Nanobody edits against an OmpH family outer membrane protein

The target, an OmpH family protein from a Deltaproteobacteria bacterium: MRDRVTGGKSGRRARVALGLAAIVVGLGAARPAAAEQKIAVIDMQRALNECDAGKRAKEQVKAKFERSQNQLKKQRDDLDRLKGDYERKATVLKEEERRNLEKDLESRGLEFKRKYEDFQRELKETDAELTKSIVEELYGLVRDYGEKHGYTLVLEASSGALLYNDKTVDVTDEIVKLHNASAHKEASKRSLDKE

The starting nanobody: QVQLQESGGGLVQAGGSLRLSCAASGILLILFDVAWYRQTPGKQRERIAIILAGGAIEYVDSVKGRFTISRDDAKNTMYLQMNSLIPEDTAVYYCNLPNGLRLLPYEFWGRGTQVTVSS

Backbone model:
């Protein structure tokens, strides 16, 4: 039933609330609105990849990846060539020469494996280090934004509990803008301090 | 530039076979775990097969015994042999290099190839 009771309060003498159980009279007879929860959604992975700091971090990880991949490719190509030489020559080499070539293959293979493992570890460590600092900054901005704008809750889009959200509750772009603005202020402050 | 390109999809009758290929450029597959995913309309992508860097192979139950993942590191290509196909296998199939990276995850996906299994 729609609330059509109007609160006519001025001009009435002694409007007594007729007991709470029977009250539909007097001022303030309007039905209270349901309490509204102000909820936002943030996509942290998108914020990480779209902010300026995240783009720069991505280029650092990409550059490290490309340098290491090129070095490993050269080692792999050299190892494959040496394996091909061994396969072509193994039955015609003197025993000492064959053993020396096998030992060289084994040594180079071990070195390649060690460098491959180092590459994987270093890439993951670099990604984690750069991601951690940026994500911590983004979380701080989300908390400050939520408090400033009166949000009851901010949900992370990949939480597993979020099955649907309207685009109007998504604050990702605004958080990205805030992060970029904060980084520019810090860069400008450092330039002034050094002058 | 990293690119993964799937091929070998198409229309096939139930009980038939297909072999999918994923050719890589700008990246060496030997450096990564390699995986196949599939996606049906309205559902999330699901990983169906993976070769871990140590050589271990894992399949989801729905494809075990019917699908075989492999790679040819000399050709920088990975494969999915799909046998005994059923209509439920109809999906877009994607190759992927799962790497655990947060900053580059999207650059390690293929564009997908459609597989349609008719009864």

The site is helical, with hydrophobic target residues such as L48, V61, F65, L72 and Y116 among polar ones such as Q69, Q120 and D127. The nanobody meets it through CDR1 and CDR3. Numbering is sequential along each chain, with no antibody scheme. All structures and binding outcomes here are computed estimates, and none has been measured.

1. Binder L28, in CDR1, lies against target Q69 and K73, and its backbone hydrogen-bonds to Q69. What does L28->P do?

Prediction: The design scores below the start, with no reliable pose. Proline lacks an amide hydrogen and restricts the backbone, which may disturb the bond to Q69.

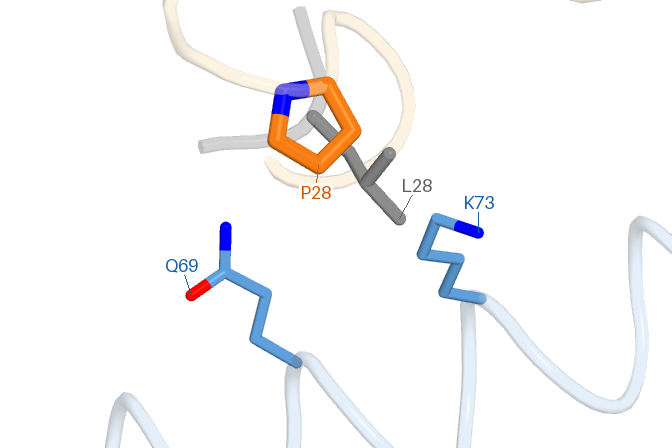
L28->P beside target Q69 and K73, with the old side chain gray, the new one orange and target residues blue. Only one of the repeated predictions is pictured each time, with dashes for its possible hydrogen bonds; the description keeps to bonds found in a majority of the models.

2. Binder L31, in CDR1, touches target Q69, L72, Y116 and F119, with backbone bonds to Y116 and Q120. How does L31->R fare?

Prediction: Computed binding goes down, and the placement is uncertain. A charge probably suits this largely hydrophobic patch poorly.

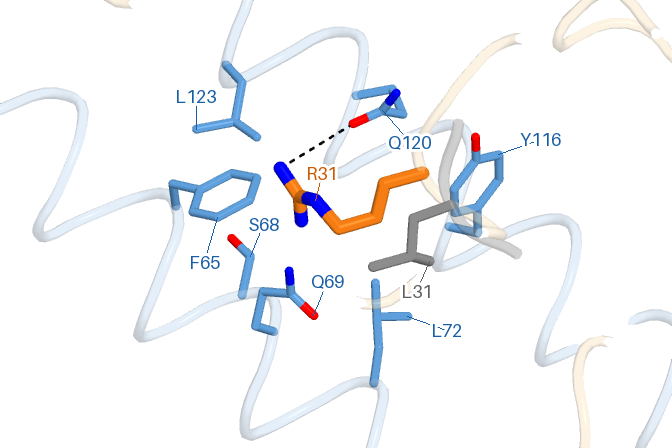
L31->R among target F65, Q69, L72 and Y116.

3. Binder F32, in CDR1, rests on target F65. What follows from F32->Y?

Prediction: It comes out behind, without a dependable pose. The added hydroxyl may be hard to accommodate at this nonpolar contact.

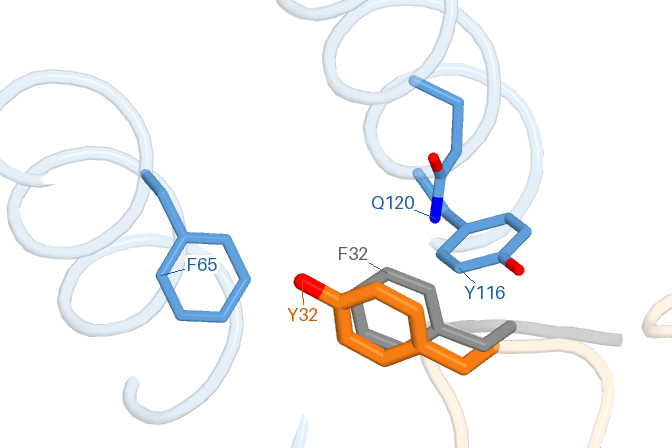
F32->Y with target F65, Y116 and Q120.

4. Binder L103, in CDR3, sits among target L48, A57, K58, V61 and D127, its backbone bonded to D127. What about L103->Q?

Prediction: Predicted affinity is lower, and no clear pose emerges. An amide is likely a poor substitute against these mostly nonpolar surfaces.

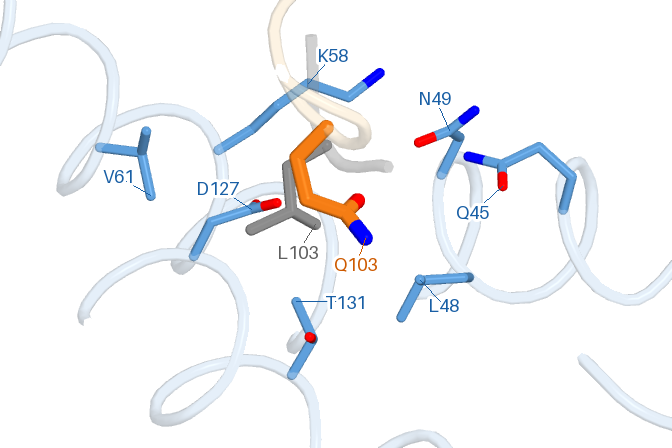
L103->Q near target L48, V61 and D127.

5. With the same leucine and its bond to target D127 in place, what does L103->P do?

Prediction: The design is inferior by the score, its pose unresolved. Proline may cost both side-chain reach and the backbone geometry at D127.

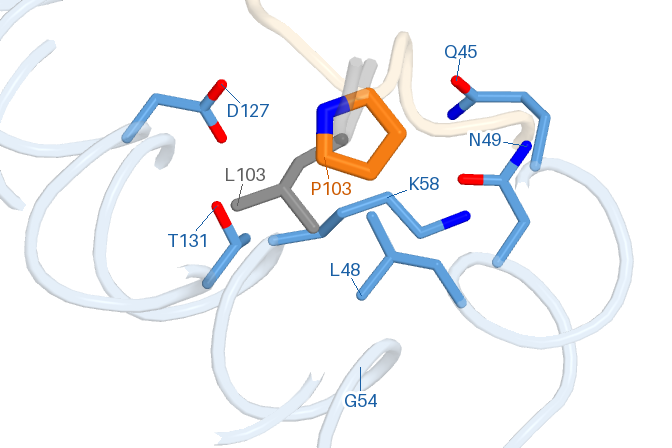
L103->P near target L48, K58 and D127.

6. Binder L103 touches acidic D127 as well as the target's hydrophobic residues. How does L103->K compare?

Prediction: It scores below the start and cannot be placed reliably. Any attraction to D127 apparently fails to pay for a charge near L48 and V61.

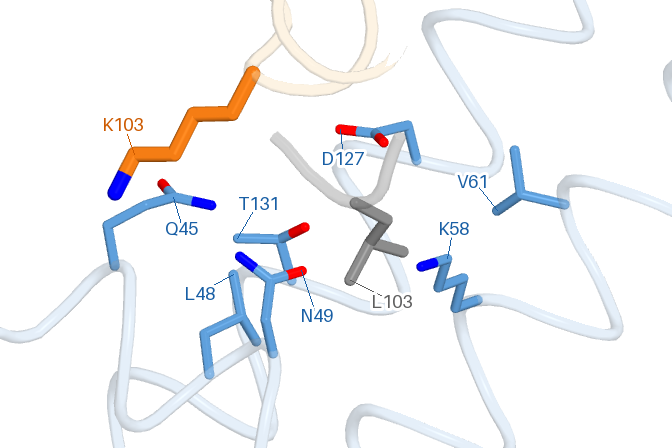
L103->K, laid onto the earlier pose, near target L48, V61 and D127.

7. Binder A53, in CDR2, only grazes target Y116. What does A53->Q bring?

Prediction: Computed binding goes up, and the edit is kept. Glutamine lies against Y116, probably because its longer side chain spans a gap.

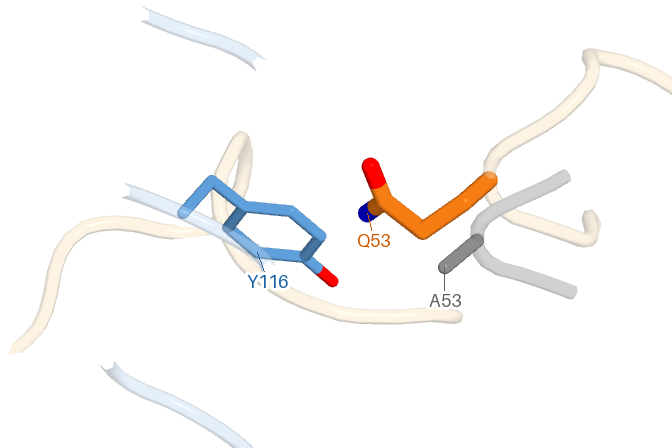
A53->Q beside target Y116.

8. In the Q53 design, binder L103 contacts target L48, A57, V61 and D127. What happens with L103->H?

Prediction: It is about level with the best design so far and is not kept. The pose shifts: H103 makes backbone bonds to target Q45, N49 and D127 and lies against D127, A128 and T131. CDR1 also trades contacts, with L31 gaining target F65 but losing L72 and its bond to Y116. The gains and losses seem to cancel.

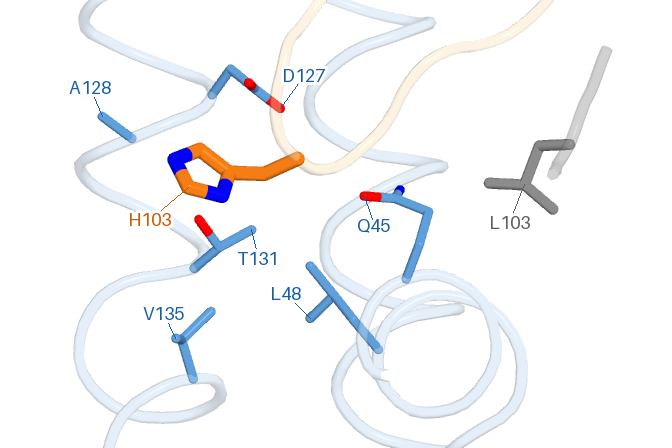
L103->H, with the old binder laid onto the new pose, near target Q45, D127, A128 and T131.

9. Binder N99, in CDR3, has no lasting target contact. What does N99->R change?

Prediction: The design falls behind the best so far, with no trustworthy pose. The contacts do not explain why.

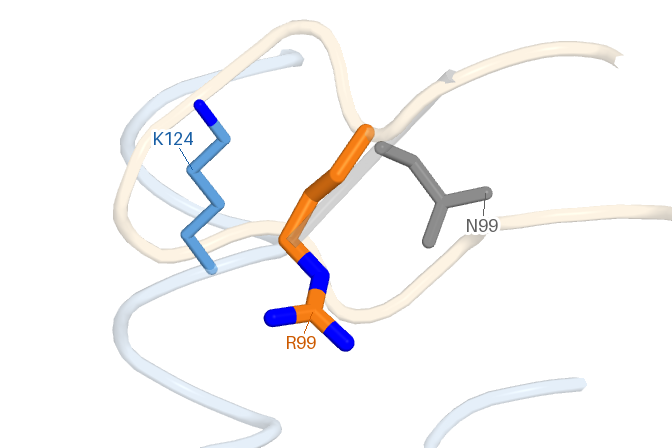
N99->R, laid onto the earlier pose, with target K124.

10. Binder L31 now touches target L72 and Y116, with backbone bonds to Y116 and Q120. How does L31->F fare?

Prediction: It comes out far ahead, making Q53 with F31 the best design so far. The ring contacts target F65, S68, Q69, L72, F119 and L123, and likely fills this hydrophobic patch more fully while avoiding arginine's charge. Binder I30 gains Y116 and takes over the backbone bond to Q120, though it leaves R76. Binder Q53 loses Y116, and binder F108 loses F65.

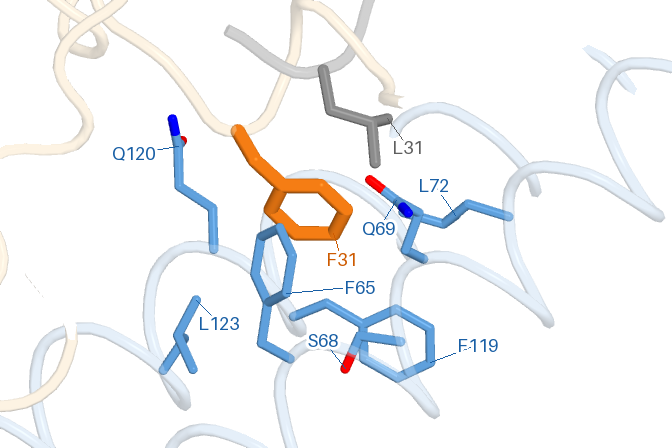
L31->F among target F65, Q69, L72, F119 and L123.

11. Binder L104, in CDR3, lies along target K58, V61, K62 and F65. What is the effect of L104->V?

Prediction: Predicted affinity is much lower, and the pose is uncertain. Valine, shorter and branched near the backbone, probably cannot cover this stretch of helix.

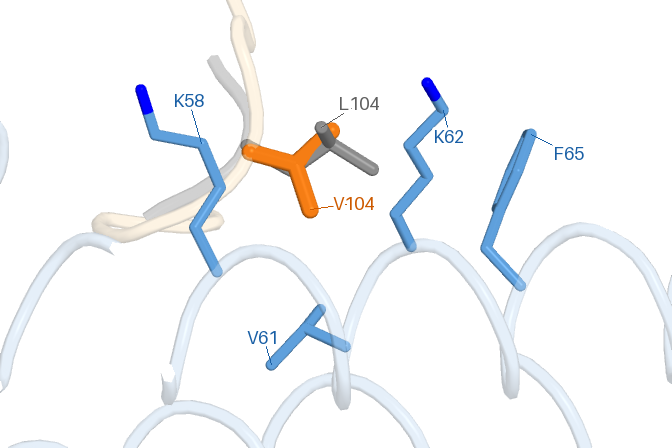
L104->V along target K58, V61, K62 and F65.

12. With F31 present, binder L103 touches target L48, A57, V61, D127 and L130. What does L103->H do here?

Prediction: It scores far below the best design so far. Histidine again makes backbone bonds to Q45, N49 and D127, leaving leucine's hydrophobic partners, while binder I30 loses its bond to Q120 and F31 loses S68. A trade that was neutral earlier may fit poorly with the way F31 seats CDR1.

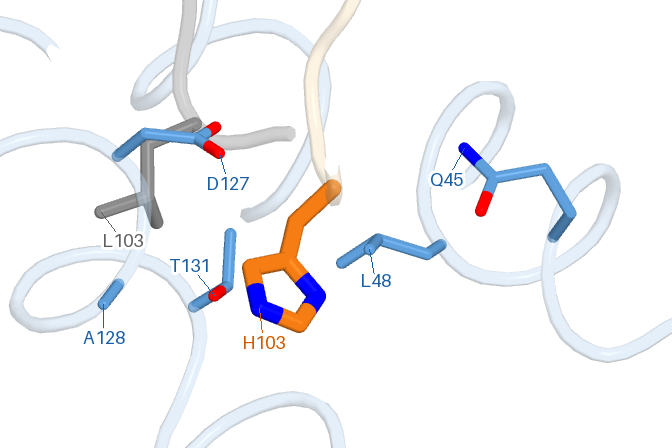
L103->H, with the old binder laid onto the new pose, near target Q45, L48, D127 and T131.

13. Binder N99 still lacks a steady partner on the target. How does N99->R fare alongside F31?

Prediction: Computed binding drops sharply, and no pose is dependable. Contacts again offer no reason, though asparagine may support the loop's shape.

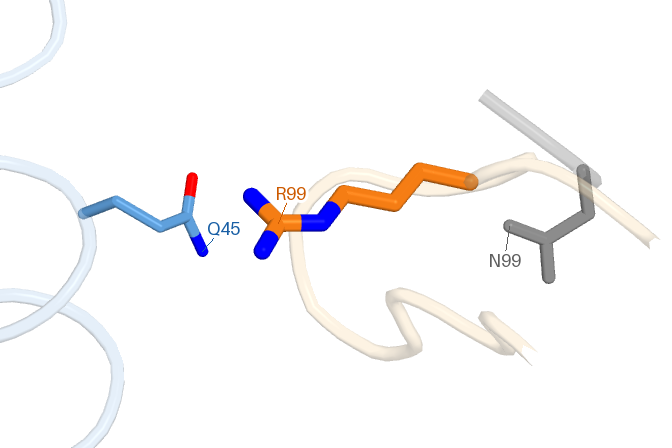
N99->R with target Q45.

14. Binder Q53 now touches target Q120 and hydrogen-bonds to it. What follows from Q53->I?

Prediction: The design is far inferior by the score, with no settled placement. Isoleucine cannot form a side-chain hydrogen bond, so glutamine's polar tip probably matters as well as its length.

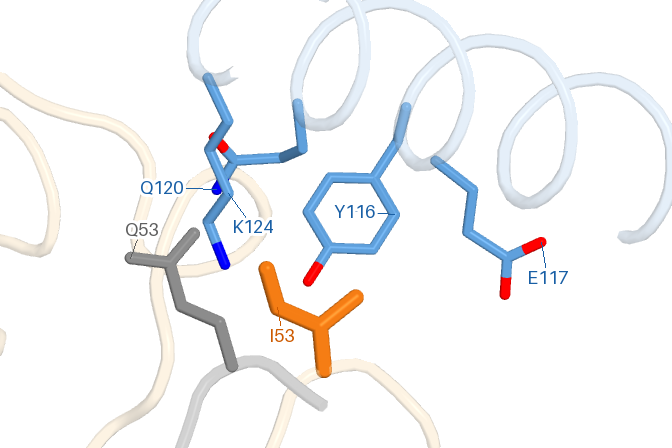
Q53->I near target Y116, E117, Q120 and K124.

15. Binder L103 retains its hydrophobic contacts and backbone bond to target D127. What does L103->P do alongside F31?

Prediction: It comes out far behind, its pose unclear. As before, proline likely disrupts both packing and backbone geometry.

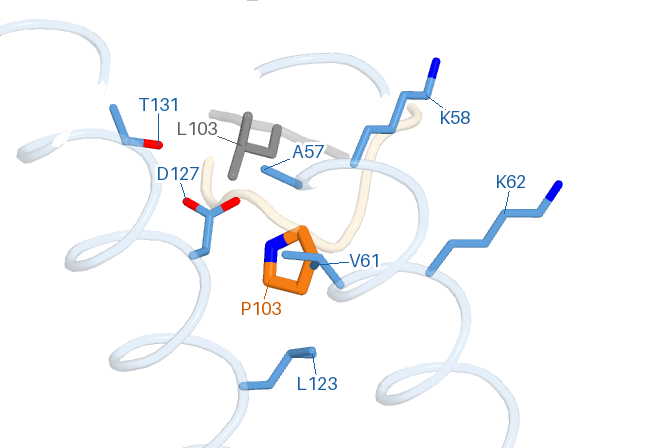
L103->P, laid onto the earlier pose, near target A57, V61 and D127.

16. Binder L101, in CDR3, rests on target L123, K124 and D127. How does L101->N compare?

Prediction: Predicted affinity is far lower, without a reliable pose. Despite the charged neighbors, leucine probably serves to cover L123 and the carbon chain of K124, which asparagine does poorly.

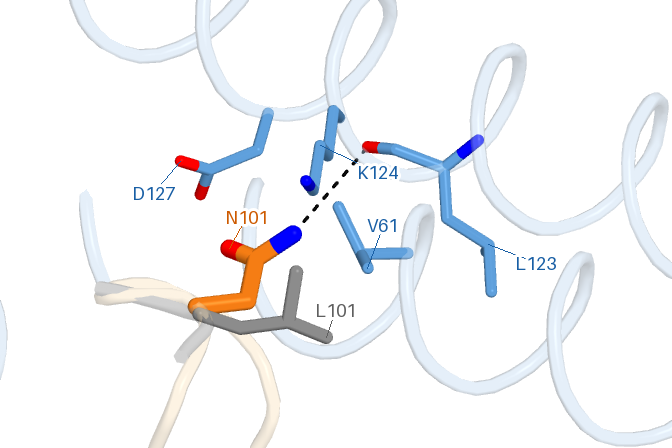
L101->N near target L123, K124 and D127.

17. Binder P98, in CDR3, makes no steady target contact. What does P98->S do?

Prediction: It scores above the best design so far and is kept. Serine has no steady contact either, so the effect may come through a less constrained loop. Binder I30 gains target F112 and Q53 gains a hydrogen bond to K124. Meanwhile I30 loses its bond to Q120, Q53 its packing there, and F31 its contact with F119.

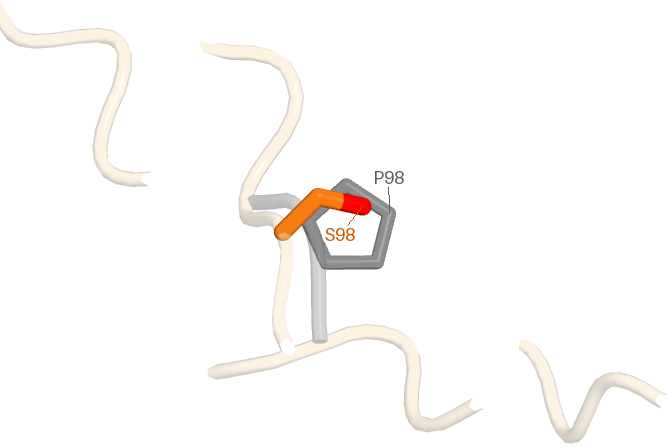
P98->S, with no target residue close enough to be drawn.

The best design overall carries L31->F + A53->Q + P98->S. It has a confidently modelled interface and comes out far ahead of the start in the prediction.

Its sequence: QVQLQESGGGLVQAGGSLRLSCAASGILLIFFDVAWYRQTPGKQRERIAIILQGGAIEYVDSVKGRFTISRDDAKNTMYLQMNSLIPEDTAVYYCNLSNGLRLLPYEFWGRGTQVTVSS

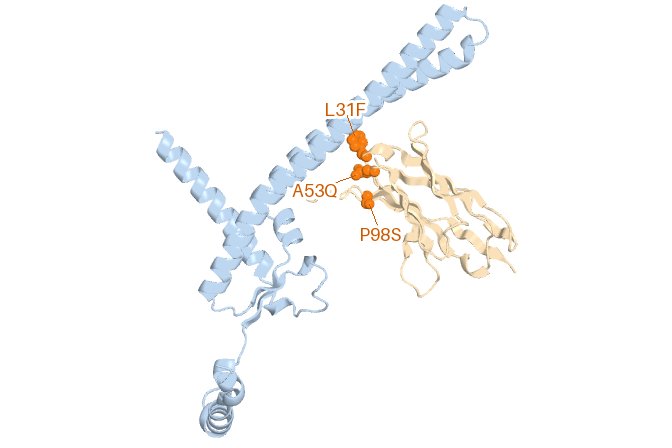
The final complex, with the target pale blue, the binder pale orange and the changed side chains as orange spheres.

The predictions favor a binder that covers this target's helices with sizeable hydrophobic side chains. In CDR1, that means phenylalanine at 31 against target F65, L72 and Y116, phenylalanine at 32 against F65, and leucine at 28 beside Q69 and K73. In CDR3, it means leucines at 101 against target L123 and K124, at 103 against L48, A57, V61 and L130, and at 104 along K58, V61, K62 and F65.

Hydrogen bonds complete the modelled interface. Binder Q53 reaches target Q120 and K124, while the backbones of binder 28, 30, 102 and 103 engage target Q69, Y116, Q45 and D127. Away from direct contact, serine is favored over proline at 98, and asparagine over arginine at 99.

The predictions disfavor proline at 28 or 103, charge at 31 or 103, polar replacements at 32, 101 or 103, valine at 104 and isoleucine at 53. Histidine at 103 is tolerated only before F31 arrives, so an edit is best judged in the design that will carry it.